Interviewer: Which surface does this minibinder cover on its target, a TIGR02757 family protein from Bacteroidales?

The target sequence is: MEFKKRHVPLKGVLDELTVTYNIPAFIETDPIQFPRRFTNLKDIEISALLTSVITWGKRNLILRDAERMHQMMGDSPYNYIMNREWEVLKDSGKNIHRTFFERDMWNICRGLYHYYLENETLESLFLTDGILSGLDKLSGLMNTRHISSPQTKSPCKRSNLMLRWLVRNDGIVDMGVWKNISPAQLIIPLDVHVARISRLVWDDLPKTERLSTALIITNHLSKLCPEDPCKYDFALFGFGEEQRRTMSGKIIL

The 66-residue starting binder is: MSELEIKIQRLTAVMDFSNMLIDNLEKRGLKEEADDLKDILQFLKILKDRFRKAVRELEREEAARQ

The two are predicted to dock like this:
């Protein structure tokens, strides 16, 4: 069959890319495999938060360090939190992943402990005043530089990745366990691949990779799919990772 | 769908997006970026043709076993 150049709308091309990356095999090499181990909501939430917070850097190291962190928590992250097994991490400078130290995990676990004493789900943080307010509340609760607030103009990539995992429900990769937040309200998890590819698509992006850039990209995606703009994270990230590996002489498909 | 057919589908989607980006970059005067994608696109075309040939070989082998 002869290859033919066509004027395919951007939505059509991004939909094609999404379909080819958003497949069950994606789970086997992605950090989402960790919260997917659990069925209890609080176990899922704790696993998703802690896994997402270390989701930066080399994928093989992310997976290695997420595995080690889950070995610390055992069969129930919720029981680990509520039985205060994390107290041994206090003031420890030992690293878990890059510059995420045991004392950072201690701060997050302490925040989760106090939160679950009075609340049934982390979803509640996002229900009253929207996503940005919820991201700020989450940051304040955990008291670590590794969980950024949008008030600092951070795109909050790692927290928005957690939101994508927990909110989107298309039955393939994302878990969709949070039923009261619409995928339409999500903000794209702005990583280096998404940012680089988005600059090839749109010419109205700020040069910095801050919150405003994430919001502008999300708005563009919402025009293509208002009900689920962040499904295109699979397309932009997948193409960007593929392009980078091809340029380096590594071919991964 | 076989593993090779999945790779062909992905290559097709990647090539379609690459063509759109090339057109967009040329309109914006970003010639160097467009040329880089053209080189990648040519390589992907060769790779896709190799995968299509491999699928045809497997189909012939399966038909011969029937």
């Amino acid at each position: 069959m002869e290859f033919k150049k066509r004027h395919v709308p951007l939505k059509g091309v991004l939909d094609e890319l999404t379909v080819t990356y958003n497949i069950p095999a994606f789970i086997e090499t992605d950090p989402i495999q960790f919260p997917r181990r659990f069925t209890n909501l609080k176990d899922i939430e704790i696993s998703a938060l802690l896994t997402s917070v270390i989701t930066w850097g080399k994928r093989n190291l992310i997976l290695r360090d997420a595995e080690r962190m889950h070995q610390m928590m055992g069969d129930s992250p919720y029981n680990y939190i509520m039985n205060r097994e994390w107290e041994v991490l206090k003031d420890s400078g030992k690293n878990i992943h890059r510059t995420f130290f045991e004392r950072d995990m201690w701060n997050i676990c302490r925040g989760l402990y106090h939160y679950y004493l009075e609340n049934e789900t982390l979803e509640s943080l996002f229900l009253t005043d929207g996503i940005l307010s919820g991201l700020d509340k989450l940051s304040g609760l955990m008291n670590t530089r590794h969980i950024s607030s949008p008030q600092t103009k951070s795109p909050c990539k790692r927290s928005n990745l957690m939101l994508r995992w927990l909110v989107r429900n298309d039955g393939i990769v994302d878990m969709g366990v949070w039923k009261n937040i619409s995928p339409a309200q999500l903000i794209i998890p702005l990583d280096v691949h998404v940012a680089r590819i988005s600059r090839l698509v749109w010419d109205d992006l700020p040069k910095t990779e801050r919150l405003s850039t994430a919001l502008i990209i999300t708005n563009h995606l919402s025009k293509l799919c208002p009900e689920d703009p962040c499904k295109y994270d699979f397309a932009l990230f997948g193409f960007g990772e593929e392009q980078r590996r091809t340029m380096s002489g590594k071919i991964i498909l | 769908m076989s593993e090779l057919e999945i790779k062909i589908q992905r290559l097709t989607a990647v090539m379609d997006f690459s063509n759109m980006l090339i057109d967009n970059l040329e309109k914006r005067g970003l010639k160097e970026e467009a040329d880089d994608l053209k080189d990648i696109l040519q390589f992907l075309k060769i790779l896709k043709d190799r995968f299509r040939k491999a699928v045809r070989e497997l189909e012939r082998e399966e038909a011969a076993r029937q």

Designer: It covers a mostly helical patch, where target Val13, Leu14, Leu17, Ile197, Leu200, Val201 and Phe239 form a hydrophobic surface with polar edges. The binder's first helix makes most of the contacts, and its second reaches target Thr246 and Met247. All structures and outcomes here are computed predictions about the interface, not measurements. Each variant is compared with the best design so far, called the reference.

Interviewer: Is Arg10Lys with Ala13Glu bad news for binding?

Designer: Yes, very bad news in the prediction. Binder Arg10 hydrogen-bonds to the backbone of target Thr20 and touches Tyr21 and Leu253, while binder Ala13 rests against target Glu16 and Leu17. The variant cannot be placed reliably. The new glutamate may repel target Glu16, but either replacement could be responsible.

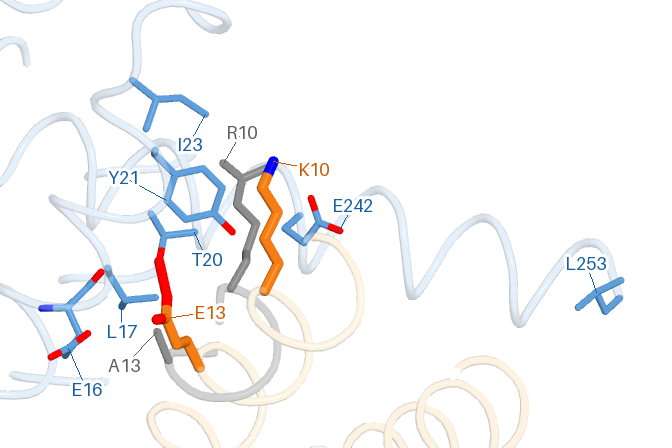
Arg10Lys and Ala13Glu near target Glu16, Leu17 and Thr20, with old side chains gray, new ones orange and target residues blue. The close-ups each come from a single predicted structure, whose polar contacts are dashed; the description keeps to bonds found in a majority of the models.

Interviewer: Does Asn19Met with Arg28Trp leave binding unchanged?

Designer: No, predicted binding goes down. Binder Asn19 has no stable contact, and methionine only grazes target Phe3 and Lys4. Binder Arg28 hydrogen-bonds to the backbone of target Arg199 and Leu200, whereas tryptophan just leans on Leu200, Trp202 and Asp203. Binder Arg10 also loses its hydrogen bond, so the new packing may not repay the polar losses.

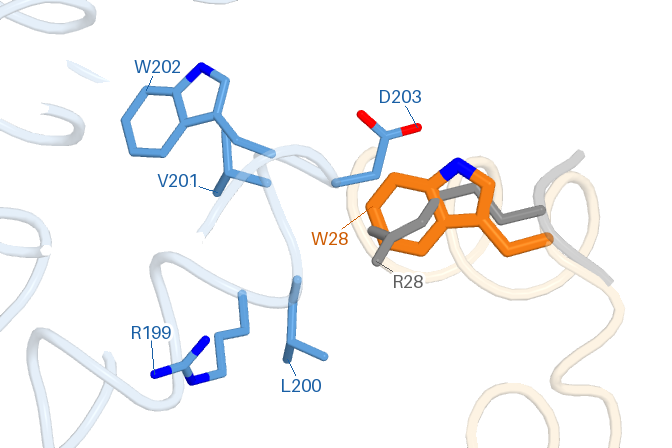
Arg28Trp beside target Arg199, Leu200, Trp202 and Asp203.

Interviewer: Pick the word for binding with Lys7Leu: stronger or weaker?

Designer: Much weaker, as modelled. Binder Lys7, early in the first helix, touches only target Leu253, and with leucine no dependable complex emerges. That contact alone doesn't explain so large a drop.

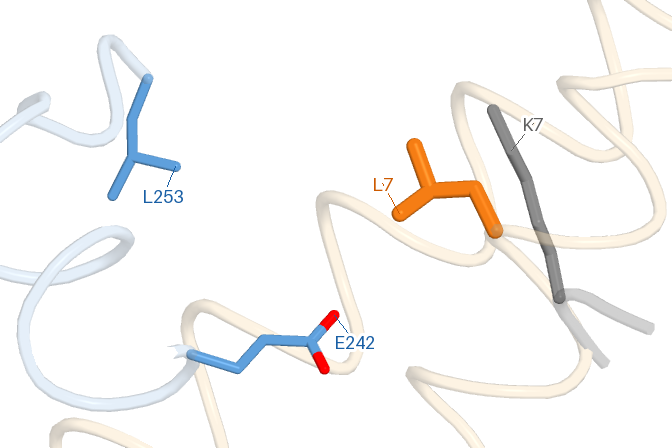
Lys7Leu near target Glu242 and Leu253.

Interviewer: Is Phe17Ile bad news?

Designer: Yes, predicted binding falls sharply. Binder Phe17 sits amid target Val13, Leu14, Leu17, Ile197, Val201 and Phe239. With isoleucine, the binder's position becomes uncertain. A smaller, branched side chain probably cannot fill this pocket as the ring does.

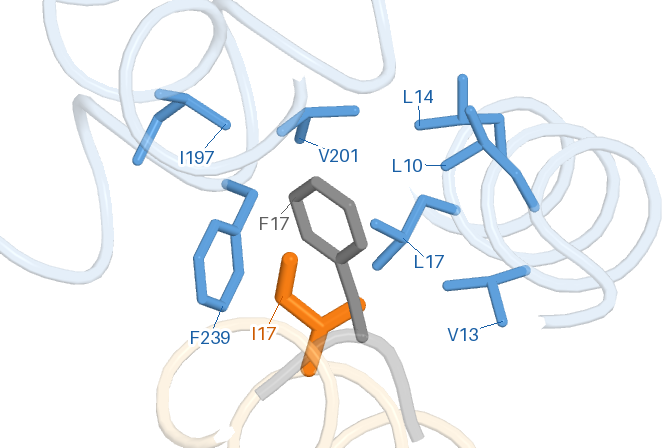
Phe17Ile among target Val13, Leu17, Val201 and Phe239.

Interviewer: Does binding stay the same with Met20Trp and Leu25Trp?

Designer: No, it is predicted to drop a long way. Binder Trp20 keeps methionine's contacts with target Pro9, Leu10 and Val13 and adds Val201. Binder Trp25 stays against target Leu200 and gains a hydrogen bond to its backbone. However, binder Arg10 loses its bond to target Thr20, and binder Arg10 and Leu11 both leave target Leu253. The added bulk may shift the helix.

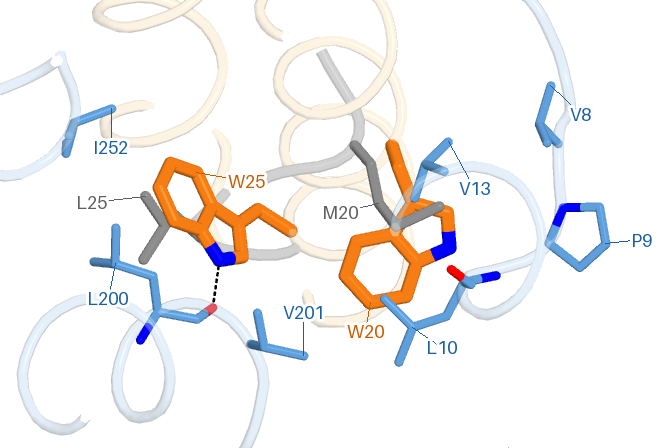
Met20Trp and Leu25Trp with target Pro9, Val13, Leu200 and Val201.

Interviewer: Stronger or weaker with Leu37Arg?

Designer: Far weaker, by prediction. On the second helix, binder Leu37 only brushes target Gln243, while arginine hydrogen-bonds to it and reaches Leu200. Binder Arg10 trades its bond to target Thr20 and its Leu253 contact for a salt bridge with Glu242, and binder Met20 leaves target Pro9. A charge beside the hydrophobic patch may be costly to bury.

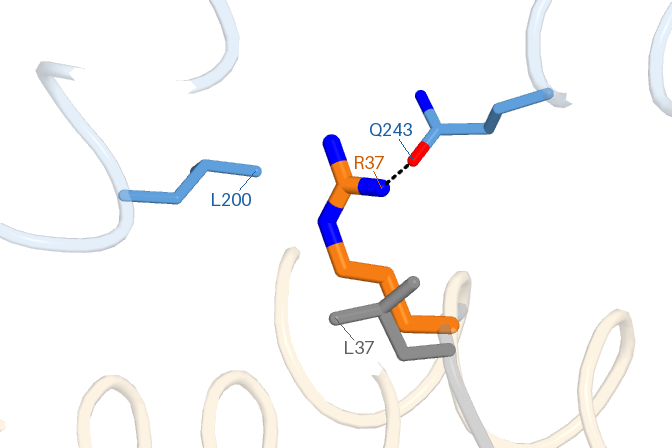
Leu37Arg with target Leu200 and Gln243.

Interviewer: Does Arg10Met with Phe17Leu spell trouble?

Designer: Yes, the computed result is far worse. No trustworthy arrangement appears. Methionine lacks the group that bonds arginine to target Thr20, and leucine offers the hydrophobic pocket less surface than phenylalanine. That fits Phe17Ile, although these two effects can't be separated.

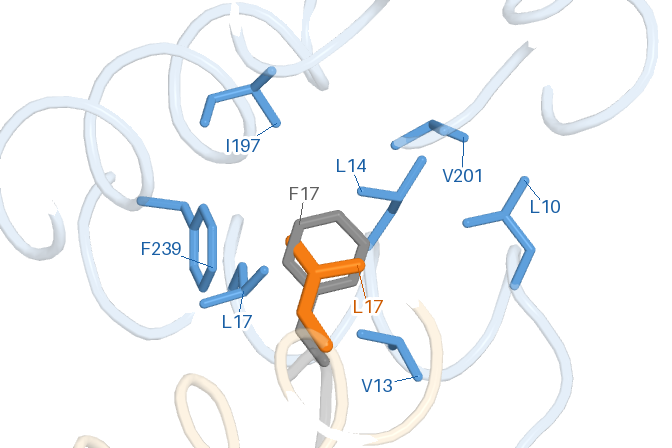
Phe17Leu among target Val13, Leu14, Ile197 and Phe239.

Interviewer: Do Arg10Pro and Leu21Lys leave binding as it is?

Designer: No, expected binding falls steeply. Binder Leu21 normally nestles against target Leu200, Val201 and Phe239, but this variant finds no convincing fit. Lysine would bring charge into that greasy site, while proline removes the arginine that bonds to target Thr20 and may distort the helix.

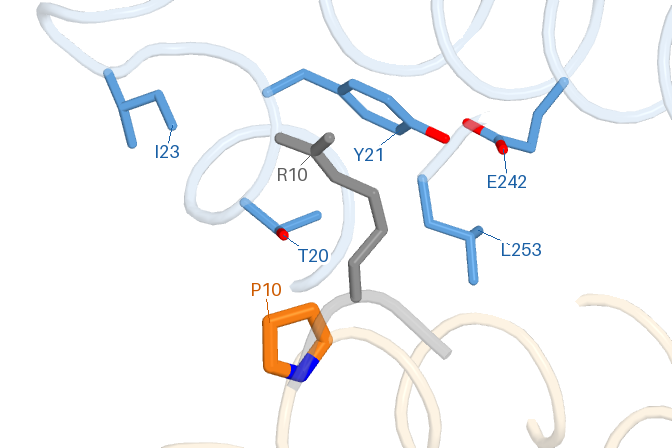
Arg10Pro near target Thr20 and Tyr21, with the variant overlaid on the earlier design's pose.

Interviewer: Which word fits Val14Leu with Lys48His: stronger or weaker?

Designer: Stronger in the prediction, so this becomes the reference. Binder Val14 touches target Phe239, and the longer leucine also reaches Leu17 and Glu242. On the second helix, binder His48 meets target Phe3, where lysine has no lasting partner. Binder Leu37 gains target Phe239, while binder Arg10 leaves target Leu253. Fuller packing probably helps, though neither replacement earns the credit alone.

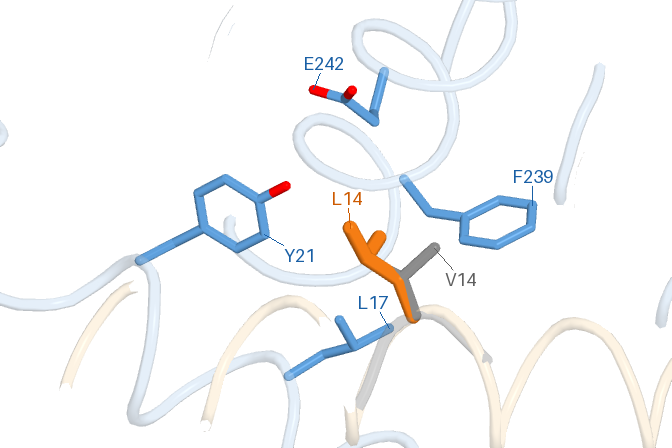
Val14Leu beside target Leu17, Phe239 and Glu242.

Interviewer: On that reference, is Asp16Phe with Phe17Met bad news?

Designer: Yes, modelled binding is far poorer. Binder Asp16 touches target Phe3 and forms a salt bridge with Arg6, despite the like charge of target Glu16 nearby. The variant gives up both that acid and the ring at binder position 17, and its placement is unresolved. Either loss could matter.

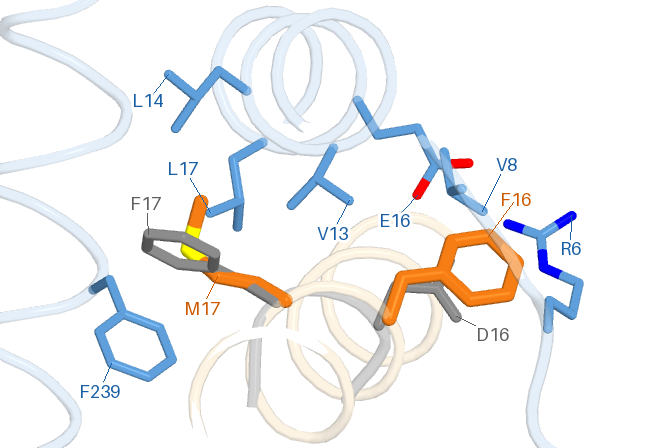
Asp16Phe and Phe17Met near target Arg6, Glu16 and Phe239, with the variant overlaid on the earlier design's pose.

Interviewer: Is binding unchanged by Asn19Gln?

Designer: No, it is predicted to go down. In this reference, binder Asn19 lies against target Lys5, whereas the longer glutamine holds no consistent contact. Binder Gln9 also leaves target Thr20, and binder Arg10 loses its bond to target Thr20 and its Tyr21 contact. The shorter amide may fit this edge better.

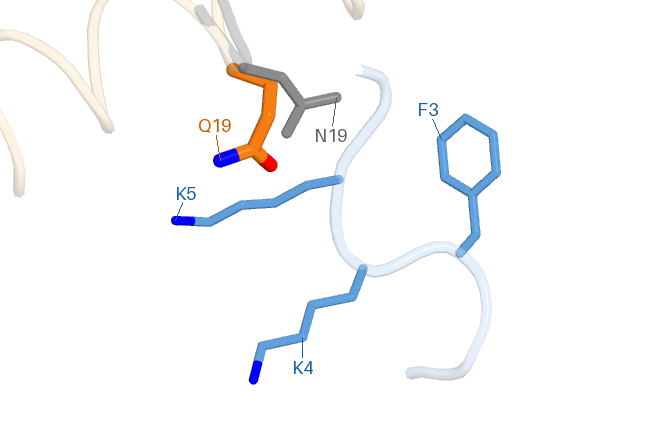
Asn19Gln beside target Phe3, Lys4 and Lys5.

Interviewer: Choose for Ile40Tyr: stronger or weaker?

Designer: Stronger, as computed, and it joins Val14Leu and Lys48His in the reference. Binder Ile40, on the second helix, meets target Gln243, Thr246 and Met247. Tyrosine keeps these and reaches Phe239, plausibly covering more hydrophobic surface. Binder Arg10 gains a salt bridge with target Glu242, and binder Glu33 meets target Leu200. The Gln9 and Arg10 contacts that the binder loses with Asn19Gln disappear here too, so they seem dispensable.

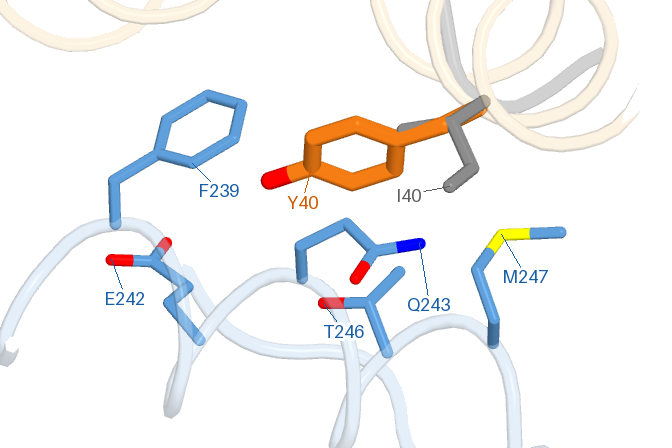
Ile40Tyr with target Phe239, Gln243, Thr246 and Met247.

Interviewer: Is Thr12Arg with Arg28Pro bad for binding?

Designer: Yes, the predicted loss is large. Binder Thr12 skims target Phe3 and Arg6, and arginine there finds no regular partner. Binder Pro28 loses the hydrogen bonds to target Arg199 and Leu200 and the Asp203 contact, and may disturb its helix. A new salt bridge from binder Lys27 to target Asp203 apparently can't compensate.

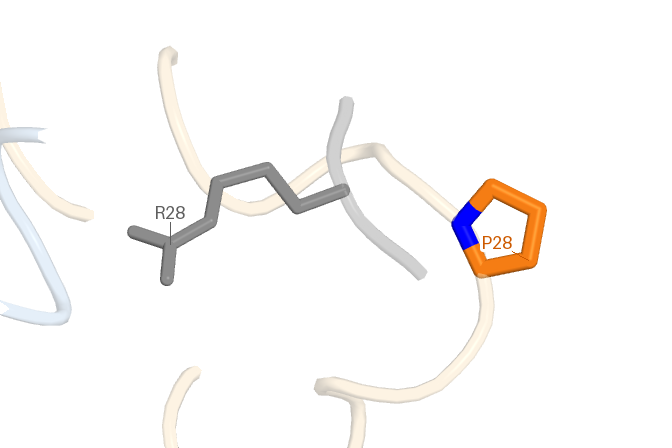
Arg28Pro with the old binder overlaid on the new pose and no target residue near enough to draw.

Interviewer: Does Met20Tyr with Asn24Leu leave binding unchanged?

Designer: Yes, about unchanged in the prediction, so the reference stays. Binder Tyr20 covers target Pro9, Leu10 and Val13 as methionine does. Binder Leu24 touches target Val201 but gives up asparagine's hydrogen bonds to the Leu200 and Val201 backbone. Binder Gln9 and Arg10 regain their earlier contacts, while the links to target Glu242, Arg199 and Phe3 from binder Arg10, Arg28 and His48, respectively, are lost. Gains and losses may cancel.

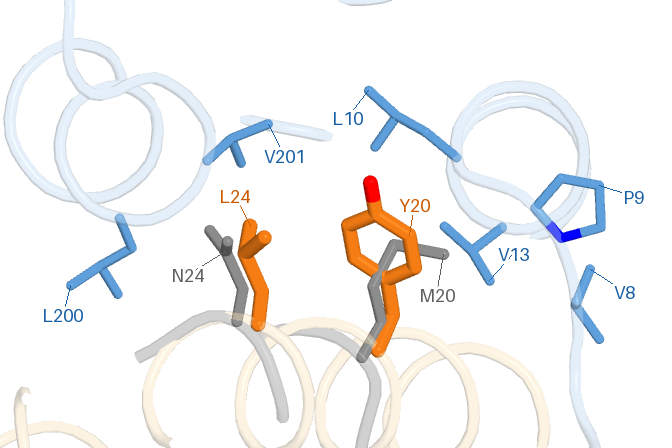
Met20Tyr and Asn24Leu near target Pro9, Val13, Leu200 and Val201.

Interviewer: Stronger or weaker for Arg28Gly with Tyr40Phe?

Designer: Weaker, as predicted. Binder Phe40 touches the same target residues as tyrosine, but Gly28 loses arginine's contacts. Binder Asn24 also loses its bond to target Val201, and binder Glu33 leaves target Leu200. That suggests the glycine is costly, although tyrosine's hydroxyl could matter too.

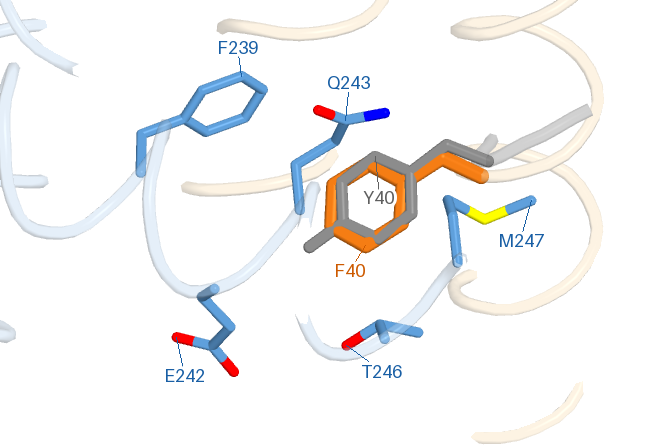
Tyr40Phe with target Phe239, Gln243, Thr246 and Met247.

Interviewer: Which design comes out best overall?

Designer: The one carrying Val14Leu, Ile40Tyr and Lys48His, which has a confidently modelled interface and is predicted to bind far better than the start.

Its sequence is: MSELEIKIQRLTALMDFSNMLIDNLEKRGLKEEADDLKDYLQFLKILHDRFRKAVRELEREEAARQ

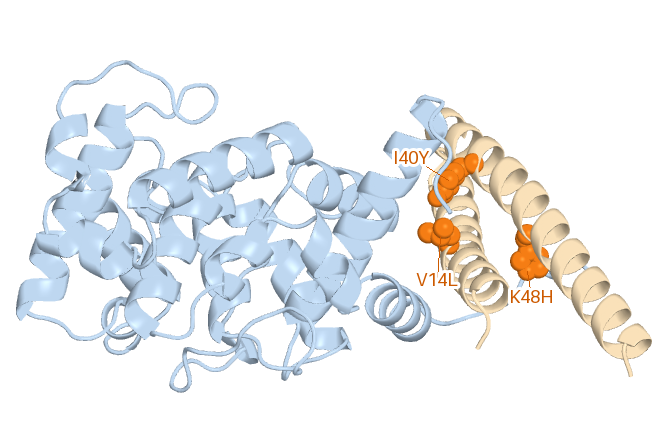
The final complex, with the target pale blue, the binder pale orange and the side chains from Val14Leu, Ile40Tyr and Lys48His as orange spheres.

Interviewer: What does this target want from a binder?

Designer: The predictions favor a hydrophobic centre built on binder Phe17 and Leu21, with methionine or perhaps tyrosine at position 20. They also favor fuller coverage of target Phe239, most clearly through the ring of binder Tyr40. Binder Leu14 and His48 are supported only as a pair.

At the edges, they favor polar partners: binder Arg28 bonding to the target backbone, binder Arg10 near target Thr20 and Glu242, and the short binder Asn19 beside target Lys5. Both arginines are only ever replaced alongside another residue, so their roles are inferred. Binder Lys7 is preferred to leucine, for unclear reasons.

The predictions argue against giving up the ring at binder position 17, adding charge beside the hydrophobic patch, putting proline in the first helix, or pairing tryptophans at 20 and 25. A new local contact has to be weighed against what shifts across the rest of the interface.